The target was a PH domain-containing protein from Cryptosporidium.

Target sequence: MEVQEWIRNMEAGVLAAIEMARINVLEGGGVDKELGAIEEYEKLYNKIEMLCTDQKEFHEYILGKFQGPGDSSEGFQEKIRLEKITQKLENTKEYLKECIKSEMQNVNYIETLIIMWKHS

Starting minibinder sequence: MRPSFASRVFRALIELYRFLKEEVEEAAENGENPELVPYLPGLAGDIGVVLASLSARAFFFRRRRR

Predicted starting complex, target first:
């Protein structure tokens, strides 16, 4: 029940974000919205990094819970799943880091233009 | 042709979301990993915010004219 509710909440969250994006396009956007989008990318990168750290701590807590003689068979599938999730989060983090690095030249250029525009 | 920054980020986040959904569904079927629930709803919300920002940015830069 609790896990099924979590799945429904994740789906609802993604659908709501897509609908908000459609509404924002219909209402228009501007230079401030693009700068805010860049800041949102940096916030998400930091959040993913925090989740990777928290997930590893959670994973080590679970390993500590199941370590010892006679516990190795209990929680084995749960341990494997945590390892897969941790690896996927780290892979996604590294990919987003590469995406952000390749975009940094554009960010510096855009920020320069915005600063010049605001001071003229 | 190289995929855009927005397209790459959008695809990676959708793939992450689908991966997490499948793992949580499997865990629920097996009665496993109830501790995952506190971590993942917040991530889904954060993914949604970034996806909304990417969608708005993509439409704006296409400069649609009517």
């Amino acid at each position: 029940m609790e896990v099924q509710e979590w799945i429904r909440n994740m789906e609802a969250g993604v659908l709501a974000a897509i609908e908000m994006a459609r509404i924002n396009v219909l209402e228009g956007g501007g230079v401030d919205k693009e700068l805010g989008a860049i800041e949102e990318y940096e916030k998400l990168y930091n959040k993913i990094e925090m989740l990777c750290t928290d997930q590893k701590e959670f994973h080590e807590y679970i390993l500590g819970k199941f370590q010892g003689p006679g516990d190795s068979s209990e929680g084995f599938q749960e341990k494997i799943r945590l390892e897969k999730i941790t690896q996927k989060l780290e892979n996604t983090k590294e990919y987003l880091k590469e995406c952000i690095k390749s975009e940094m030249q554009n960010v510096n250029y855009i920020e320069t233009l915005i600063i010049m525009w605001k001071h003229s | 042709m190289r995929p855009s920054f927005a397209s790459r980020v959008f695809r990676a986040l959708i793939e992450l979301y689908r991966f997490l959904k499948e793992e949580v569904e499997e865990a629920a079927e097996n009665g496993e990993n109830p501790e995952l629930v506190p971590y993942l709803p917040g991530l889904a919300g954060d993914i949604g915010v970034v996806l909304a920002s990417l969608s708005a940015r993509a439409f704006f830069f296409r400069r649609r004219r009517r």

All structures and outcomes here were computed by a prediction model, not measured.

Mutant 1 introduced p.Phe5Arg, p.Val9Ile and p.Asn33Asp into the starting binder and outperformed it in silico. In the binder's first helix, Arg5 kept the old phenylalanine's contacts with target Tyr41, Cys99 and Glu103 but let go of Ile100. The larger Ile9 still touched target Leu96 and also reached Tyr41 and Cys99. In the binder's loop, Asp33 kept a backbone hydrogen bond to target Glu78, met Phe66, and formed a salt bridge with Lys65 that a neutral asparagine could not make. Fuller packing and the new charge pair may both have helped. This mutant became the reference.

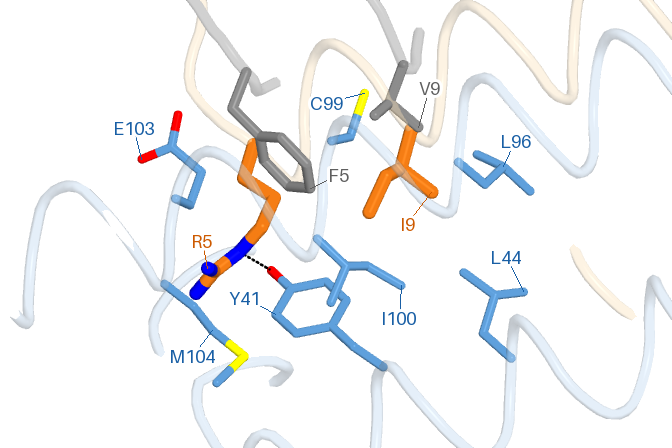
The sites of p.Phe5Arg and p.Val9Ile near target Tyr41, Leu96, Cys99 and Glu103, with old side chains gray, new ones orange and target residues blue. Dashes in these pictures mark polar contacts in a single prediction; some don't hold up in repeat predictions, and the text doesn't count them.

Mutant 2, with p.Val50Met and p.Phe61Tyr in the second helix, was expected to be a stronger binder than the reference. Val50 had rested against target Lys47, while the longer, flexible methionine also extended to Leu44, plausibly covering more nonpolar surface. Binder position 61 traded target Lys33 for Val31 and Glu34, and binder Arg62 gained a hydrogen bond to the backbone of target Ile23. Both mutations were carried forward in the new reference.

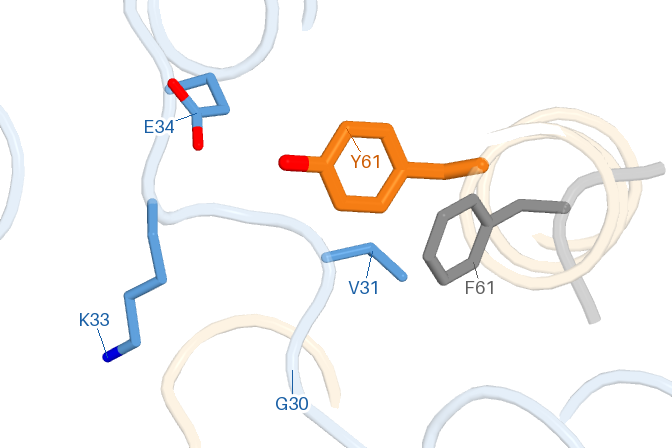
The site of p.Phe61Tyr beside target Gly30, Val31, Lys33 and Glu34.

Mutant 3 combined p.Phe10Met, p.Val37Trp and p.Met50Phe and was far less likely to bind, by the model. In the reference, binder Phe10 had lain against target Ala21 and Val25, Val37 had grazed target Val3, and Met50 had met target Leu44 and Lys47. The mutant could not be placed reliably, so its contacts were unknown. Rigid rings at 37 and 50 may have been hard to accommodate. The reference was kept.

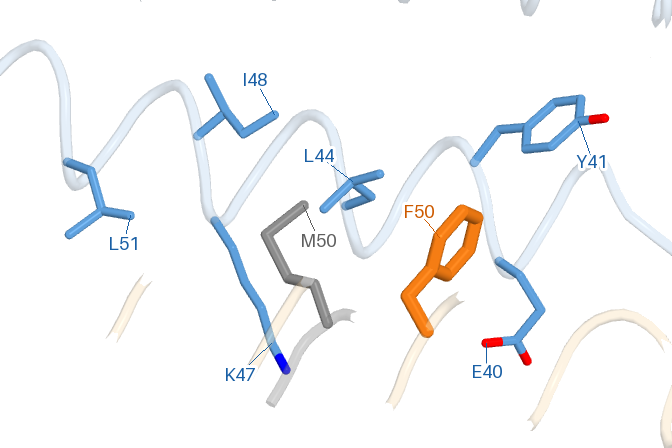
The site of p.Met50Phe near target Leu44, Lys47, Ile48 and Leu51.

With p.Phe19Tyr and p.Leu51Val, mutant 4 underperformed in silico. Binder Phe19 had lain across target Ile85 and the long side chains of Lys84 and Lys88, and tyrosine lost Lys84. Binder position 51 exchanged a glancing contact with target Val14 and Ala17 for packing against Ile18. The added hydroxyl may have disturbed the ring's fit, but the mixed contact changes did not clearly explain the decline. Neither mutation was retained.

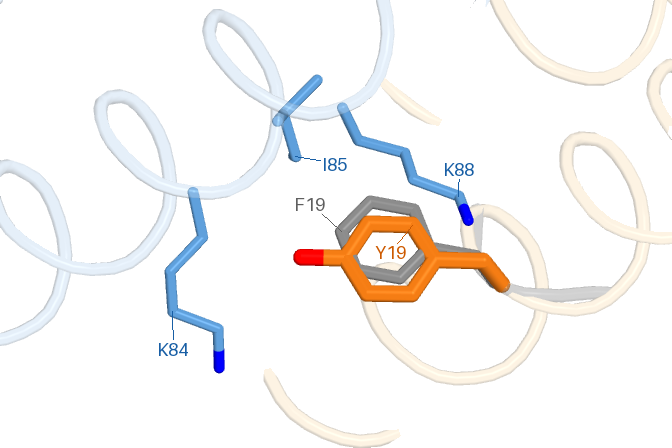
The site of p.Phe19Tyr alongside target Lys84, Ile85 and Lys88.

Mutant 5 carried p.Phe10Leu, p.Tyr39Phe and p.Arg57Tyr and was more likely to bind, by the model. Binder Leu10 kept target Ala21 and Val25 and added Arg22. Binder Phe39, lacking the hydroxyl, gave up a hydrogen bond to target Gln55 but still packed against Gln55 and Phe58. Binder Arg57 had touched target Glu40 and bonded to the backbone of Gly36, whereas tyrosine spread over Val31, Gly36, Ala37 and Glu40 and bonded to the backbone of Ala37. Small residues such as glycine and alanine leave room for a ring to lie close to a helix, which may have suited Tyr57, though its contribution was not isolated. This mutant became the reference and remained so through the comparisons below.

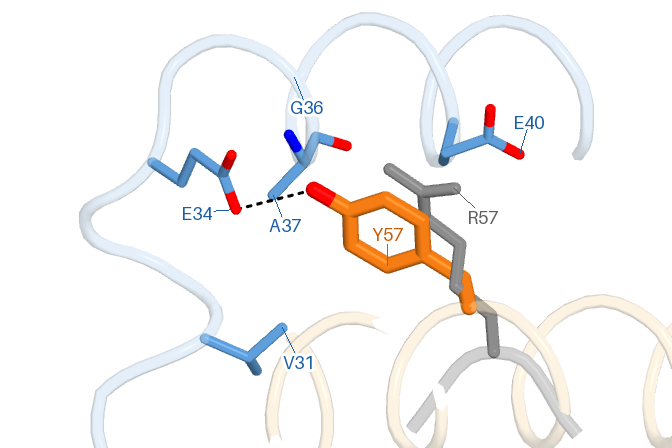
The site of p.Arg57Tyr near target Val31, Gly36, Ala37 and Glu40.

Mutant 6, bearing p.Ala12Arg, p.Leu54His and p.Ala58Val, was expected to be a much weaker binder. Binder Ala12 had sat against target Tyr95 and Ala58 against target Asn24 and Val25, but neither larger replacement held a stable contact. Binder position 54 left the hydrophobic target residues Val25 and Leu44 to hydrogen-bond with Glu40. The whole binder shifted, suggesting that the new side chains did not fit the original arrangement.

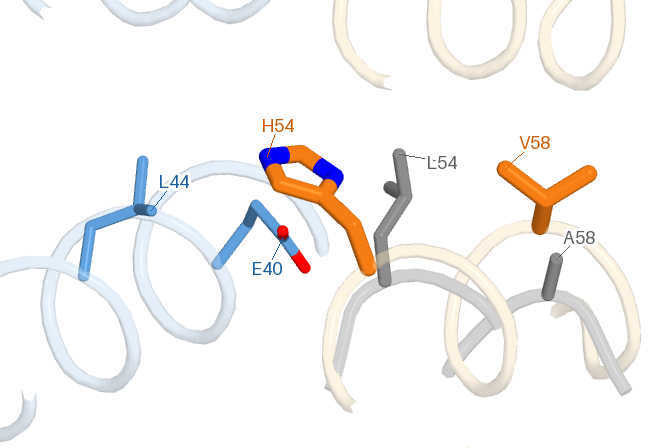
The sites of p.Leu54His and p.Ala58Val with target Glu40 and Leu44, the old binder superposed on the new pose.

In mutant 7, p.Arg8Leu, p.Ala12Arg and p.Leu54His together underperformed by a wide margin in silico. Binder Arg8 had packed against target Tyr95 and Cys99, so both it and Ala12 belonged to the same patch, while Leu54 served Val25 and Leu44 on the target. The model found no dependable placement, possibly because contacts on both binder helices had been altered at once.

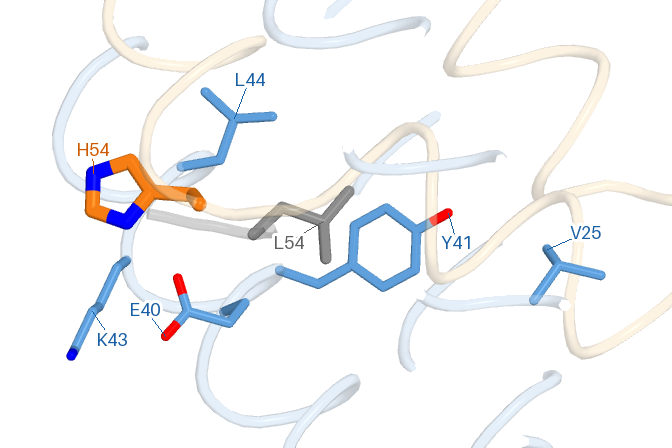
The site of p.Leu54His among target Val25, Glu40, Tyr41 and Leu44.

Mutant 8 brought p.Glu25Gln, p.Asp33Ser and p.Arg62Ile and was much less likely to bind, by the model. Binder position 25 was marginal either way, brushing target Ile7 before and Gln4 after. The short, neutral Ser33 kept target Glu78 but lost Phe66 and the salt bridge to Lys65. Binder Arg62 had hydrogen-bonded to target Asn24 and touched Gly28, whereas isoleucine, with no side-chain donor, only skimmed Asn24. These lost polar links offered a likely explanation.

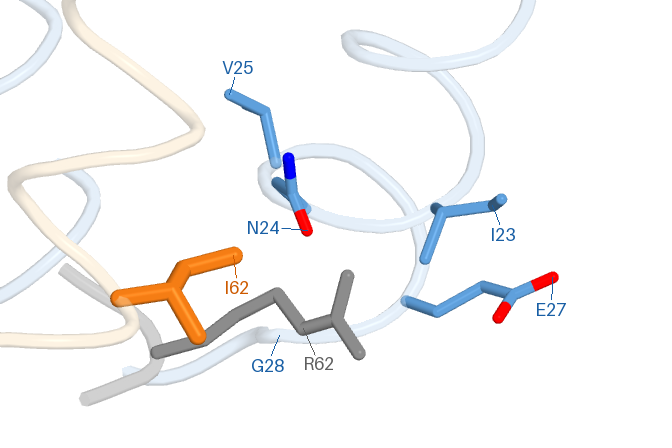
The site of p.Arg62Ile near target Asn24, Glu27 and Gly28.

The mutations p.Leu10Gln, p.Gly45Met and p.Ala58Ser gave mutant 9, expected to be a far weaker binder. The binder moved, and none of the new residues kept a lasting contact. Leu10 and Ala58 had both packed against target Val25, and polar replacements probably suited that nonpolar spot poorly. Binder Gly45 had just touched target Met10, where there may have been little room for a long side chain.

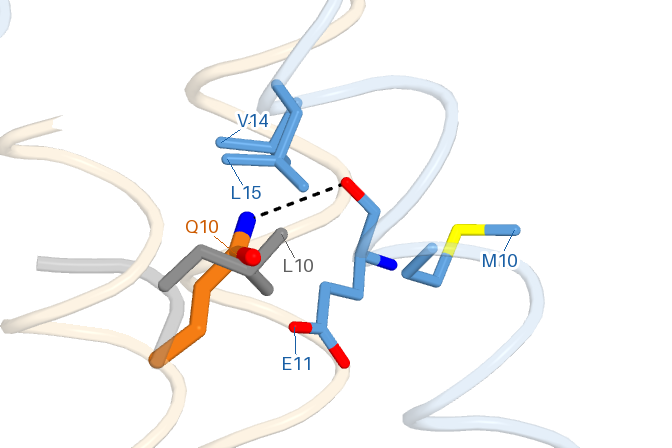
The site of p.Leu10Gln with target Met10, Glu11, Val14 and Leu15, the old binder superposed on the new pose.

Mutant 10 paired p.Ala12Arg with p.Leu54His and heavily underperformed in silico. No reliable complex emerged to show what became of the contacts with target Tyr95, Val25 and Leu44. This pair was therefore enough for a large decline without the additional mutations of mutants 6 and 7.

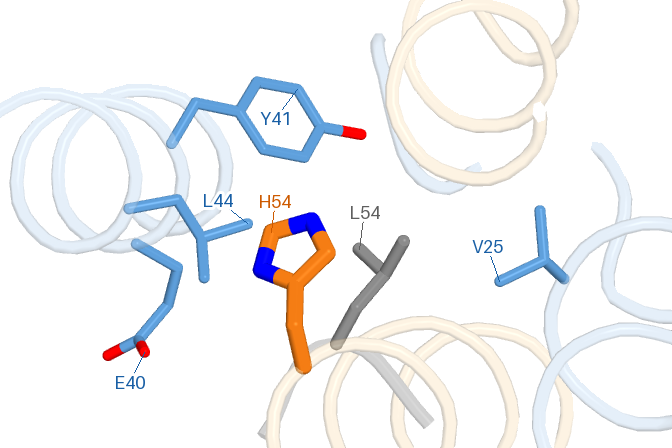
The site of p.Leu54His near target Val25, Glu40 and Leu44, the mutant superposed on the earlier design's pose.

Mutant 11, with p.Arg8Leu and p.Leu54His, was also far less likely to bind, by the model. Binder Leu8 lost target Cys99 and scarcely reached Tyr95, and His54 again lay against target Glu40 in place of Val25 and Leu44. The binder changed position, and its Asp33 lost contact with target Phe66. A large decline thus did not require Arg12.

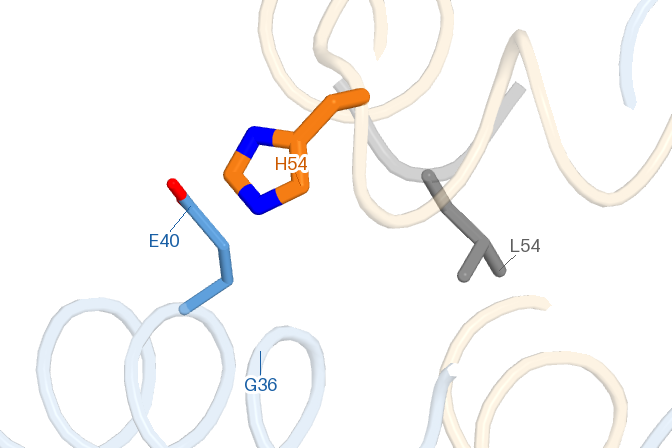
The site of p.Leu54His with target Gly36 and Glu40, the old binder superposed on the new pose.

Mutant 12 contained p.Leu10Phe, p.Ala28Leu and p.Arg62Asp and was expected to be a much weaker binder. Binder Phe10 met target Ile18 instead of Ala21, Arg22 and Val25, while position 28 touched target Val3 both before and after. The short, acidic Asp62 kept neither of arginine's partners, target Asn24 and Gly28. Since earlier references had tolerated Phe10 and mutant 8 had also lost Arg62, position 62 was a reasonable suspect, though an unproven one.

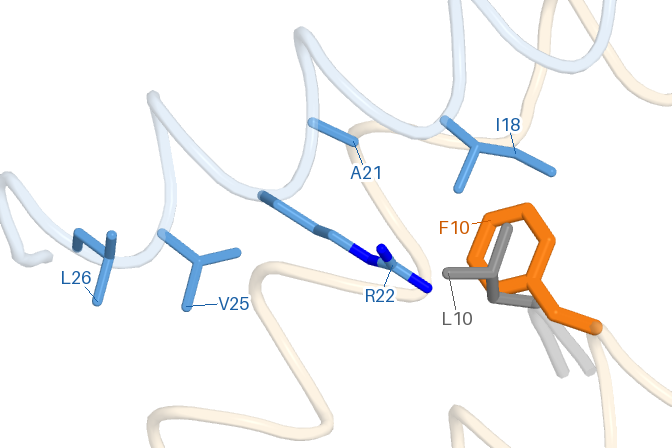
The site of p.Leu10Phe near target Ile18, Ala21, Arg22 and Val25.

Combining p.Arg8Leu and p.Ala12Arg, mutant 13 underperformed markedly in silico. Binder Arg12 did pack against target Tyr95, but Leu8 hardly touched that ring and lost Cys99. Binder Arg5 also lost a hydrogen bond to the backbone of target Cys99. With Leu54 intact, the result suggested that the patch around target Tyr95 mattered in its own right.

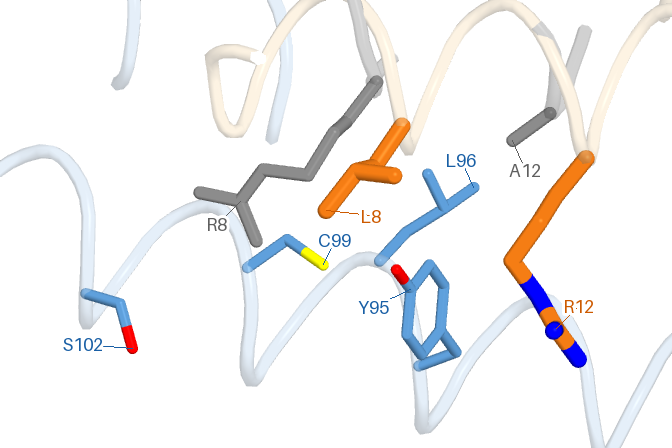
The sites of p.Arg8Leu and p.Ala12Arg beside target Tyr95, Leu96 and Cys99.

Mutant 14 joined p.Met1Pro to p.Ala12Arg and was much less likely to bind, by the model. Its placement on the target was uncertain. Because binder Met1 had made no persistent contact, Arg12 was the likelier cause, perhaps fitting awkwardly where a small methyl group had rested on target Tyr95. An effect of the proline could not be excluded.

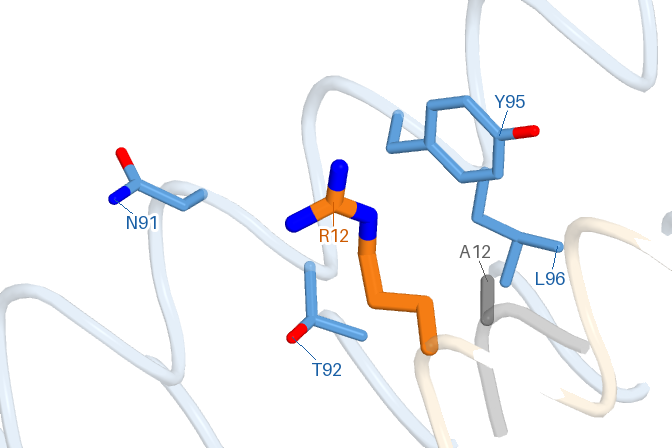
The site of p.Ala12Arg near target Thr92, Tyr95 and Leu96.

A far weaker binder was expected from mutant 15, which carried p.Ser53Asp and p.Leu54His. Binder Ser53 had lightly touched target Leu44, but aspartate found no stable partner. His54 once more abandoned target Val25 and Leu44 and only grazed Glu40. Every mutant containing His54 had fared badly, consistent with a need for a hydrophobic side chain there, although this mutation was never tested alone.

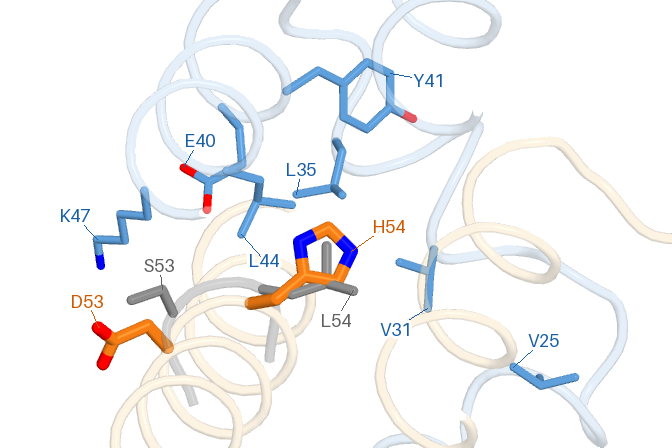
The sites of p.Leu54His and p.Ser53Asp near target Val25, Glu40, Leu44 and Lys47.

Mutant 16, with p.Tyr17Trp, p.Arg18Trp and p.Glu35Phe, greatly underperformed in silico. Binder Trp17 added target Met10 and Glu11 to the existing Val14 contact, and Trp18 removed a positive charge from beside target Arg22. However, binder Phe35 lost glutamate's hydrogen bond to target Tyr61 and salt bridge to Lys65, and binder Lys21 lost its salt bridge to target Glu11. The extra aromatic surface apparently did not make up for these polar pairs.

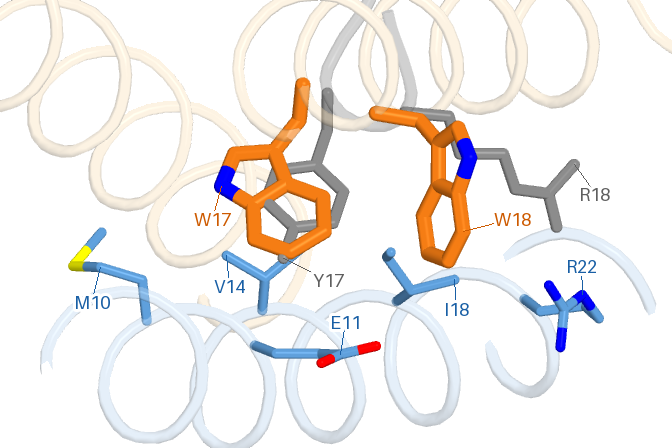
The sites of p.Tyr17Trp and p.Arg18Trp near target Met10, Glu11, Val14 and Arg22.

With p.Leu54Glu and p.Ser55Tyr, mutant 17 was far less likely to bind, by the model. Binder Ser55 had hydrogen-bonded to target Asn24 and the backbone of Met20 and Ala21, a close fit probably unavailable to a bulky tyrosine. Binder Glu54 brought a charge to the position that had packed against target Val25 and Leu44. The binder shifted, and neither new residue stayed in contact.

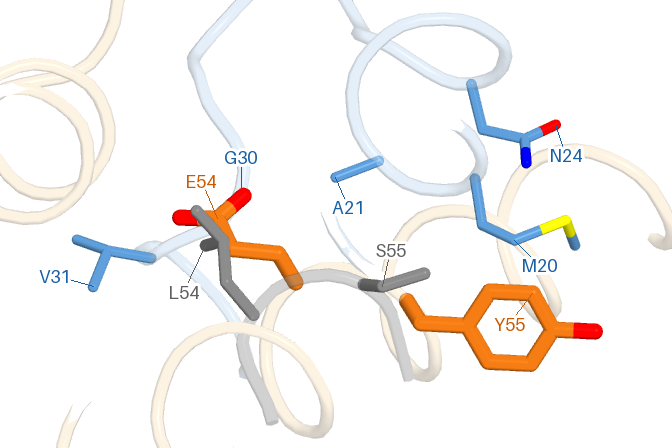
The sites of p.Ser55Tyr and p.Leu54Glu with target Met20, Ala21 and Asn24, the old binder superposed on the new pose.

The best design overall was mutant 5, which had a confidently modelled interface and was expected to be a much stronger binder than the starting design. It carried p.Phe5Arg, p.Val9Ile, p.Phe10Leu, p.Asn33Asp, p.Tyr39Phe, p.Val50Met, p.Arg57Tyr and p.Phe61Tyr.

Final sequence: MRPSRASRILRALIELYRFLKEEVEEAAENGEDPELVPFLPGLAGDIGVMLASLSAYAFFYRRRRR

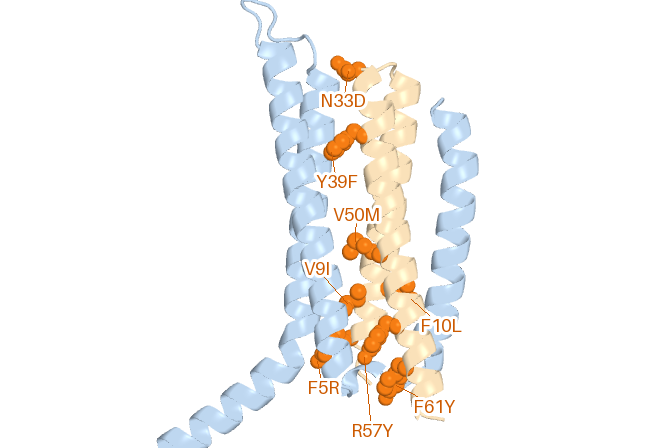
The final complex, with the target pale blue, the binder pale orange and side chains that differ from the start shown as orange spheres.

The predictions favored a binder that covered this target's nonpolar patches with well-sized side chains: Ile9 against target Tyr41 and Cys99, Leu10 and Leu54 against target Val25, and Met50 against target Leu44. They favored rings at binder positions 19, over target Ile85, and 57, over target Gly36 and Ala37. Small residues were preferred at the close approaches of binder Ala12, Ser55 and Ala58.

Among polar residues, the predictions favored acidic side chains at binder positions 33 and 35 facing target Lys65, and arginines at 5, 8 and 62 reaching target Glu103, Tyr95 and Asn24, respectively. Because mutations always came in groups, each preference remained an inference. The changes to avoid, by the model, were polar or charged residues at binder positions 10 and 54, bulk at 12 and 55, and replacements that removed the salt bridges to target Lys65 or the hydrogen bonds to target Asn24.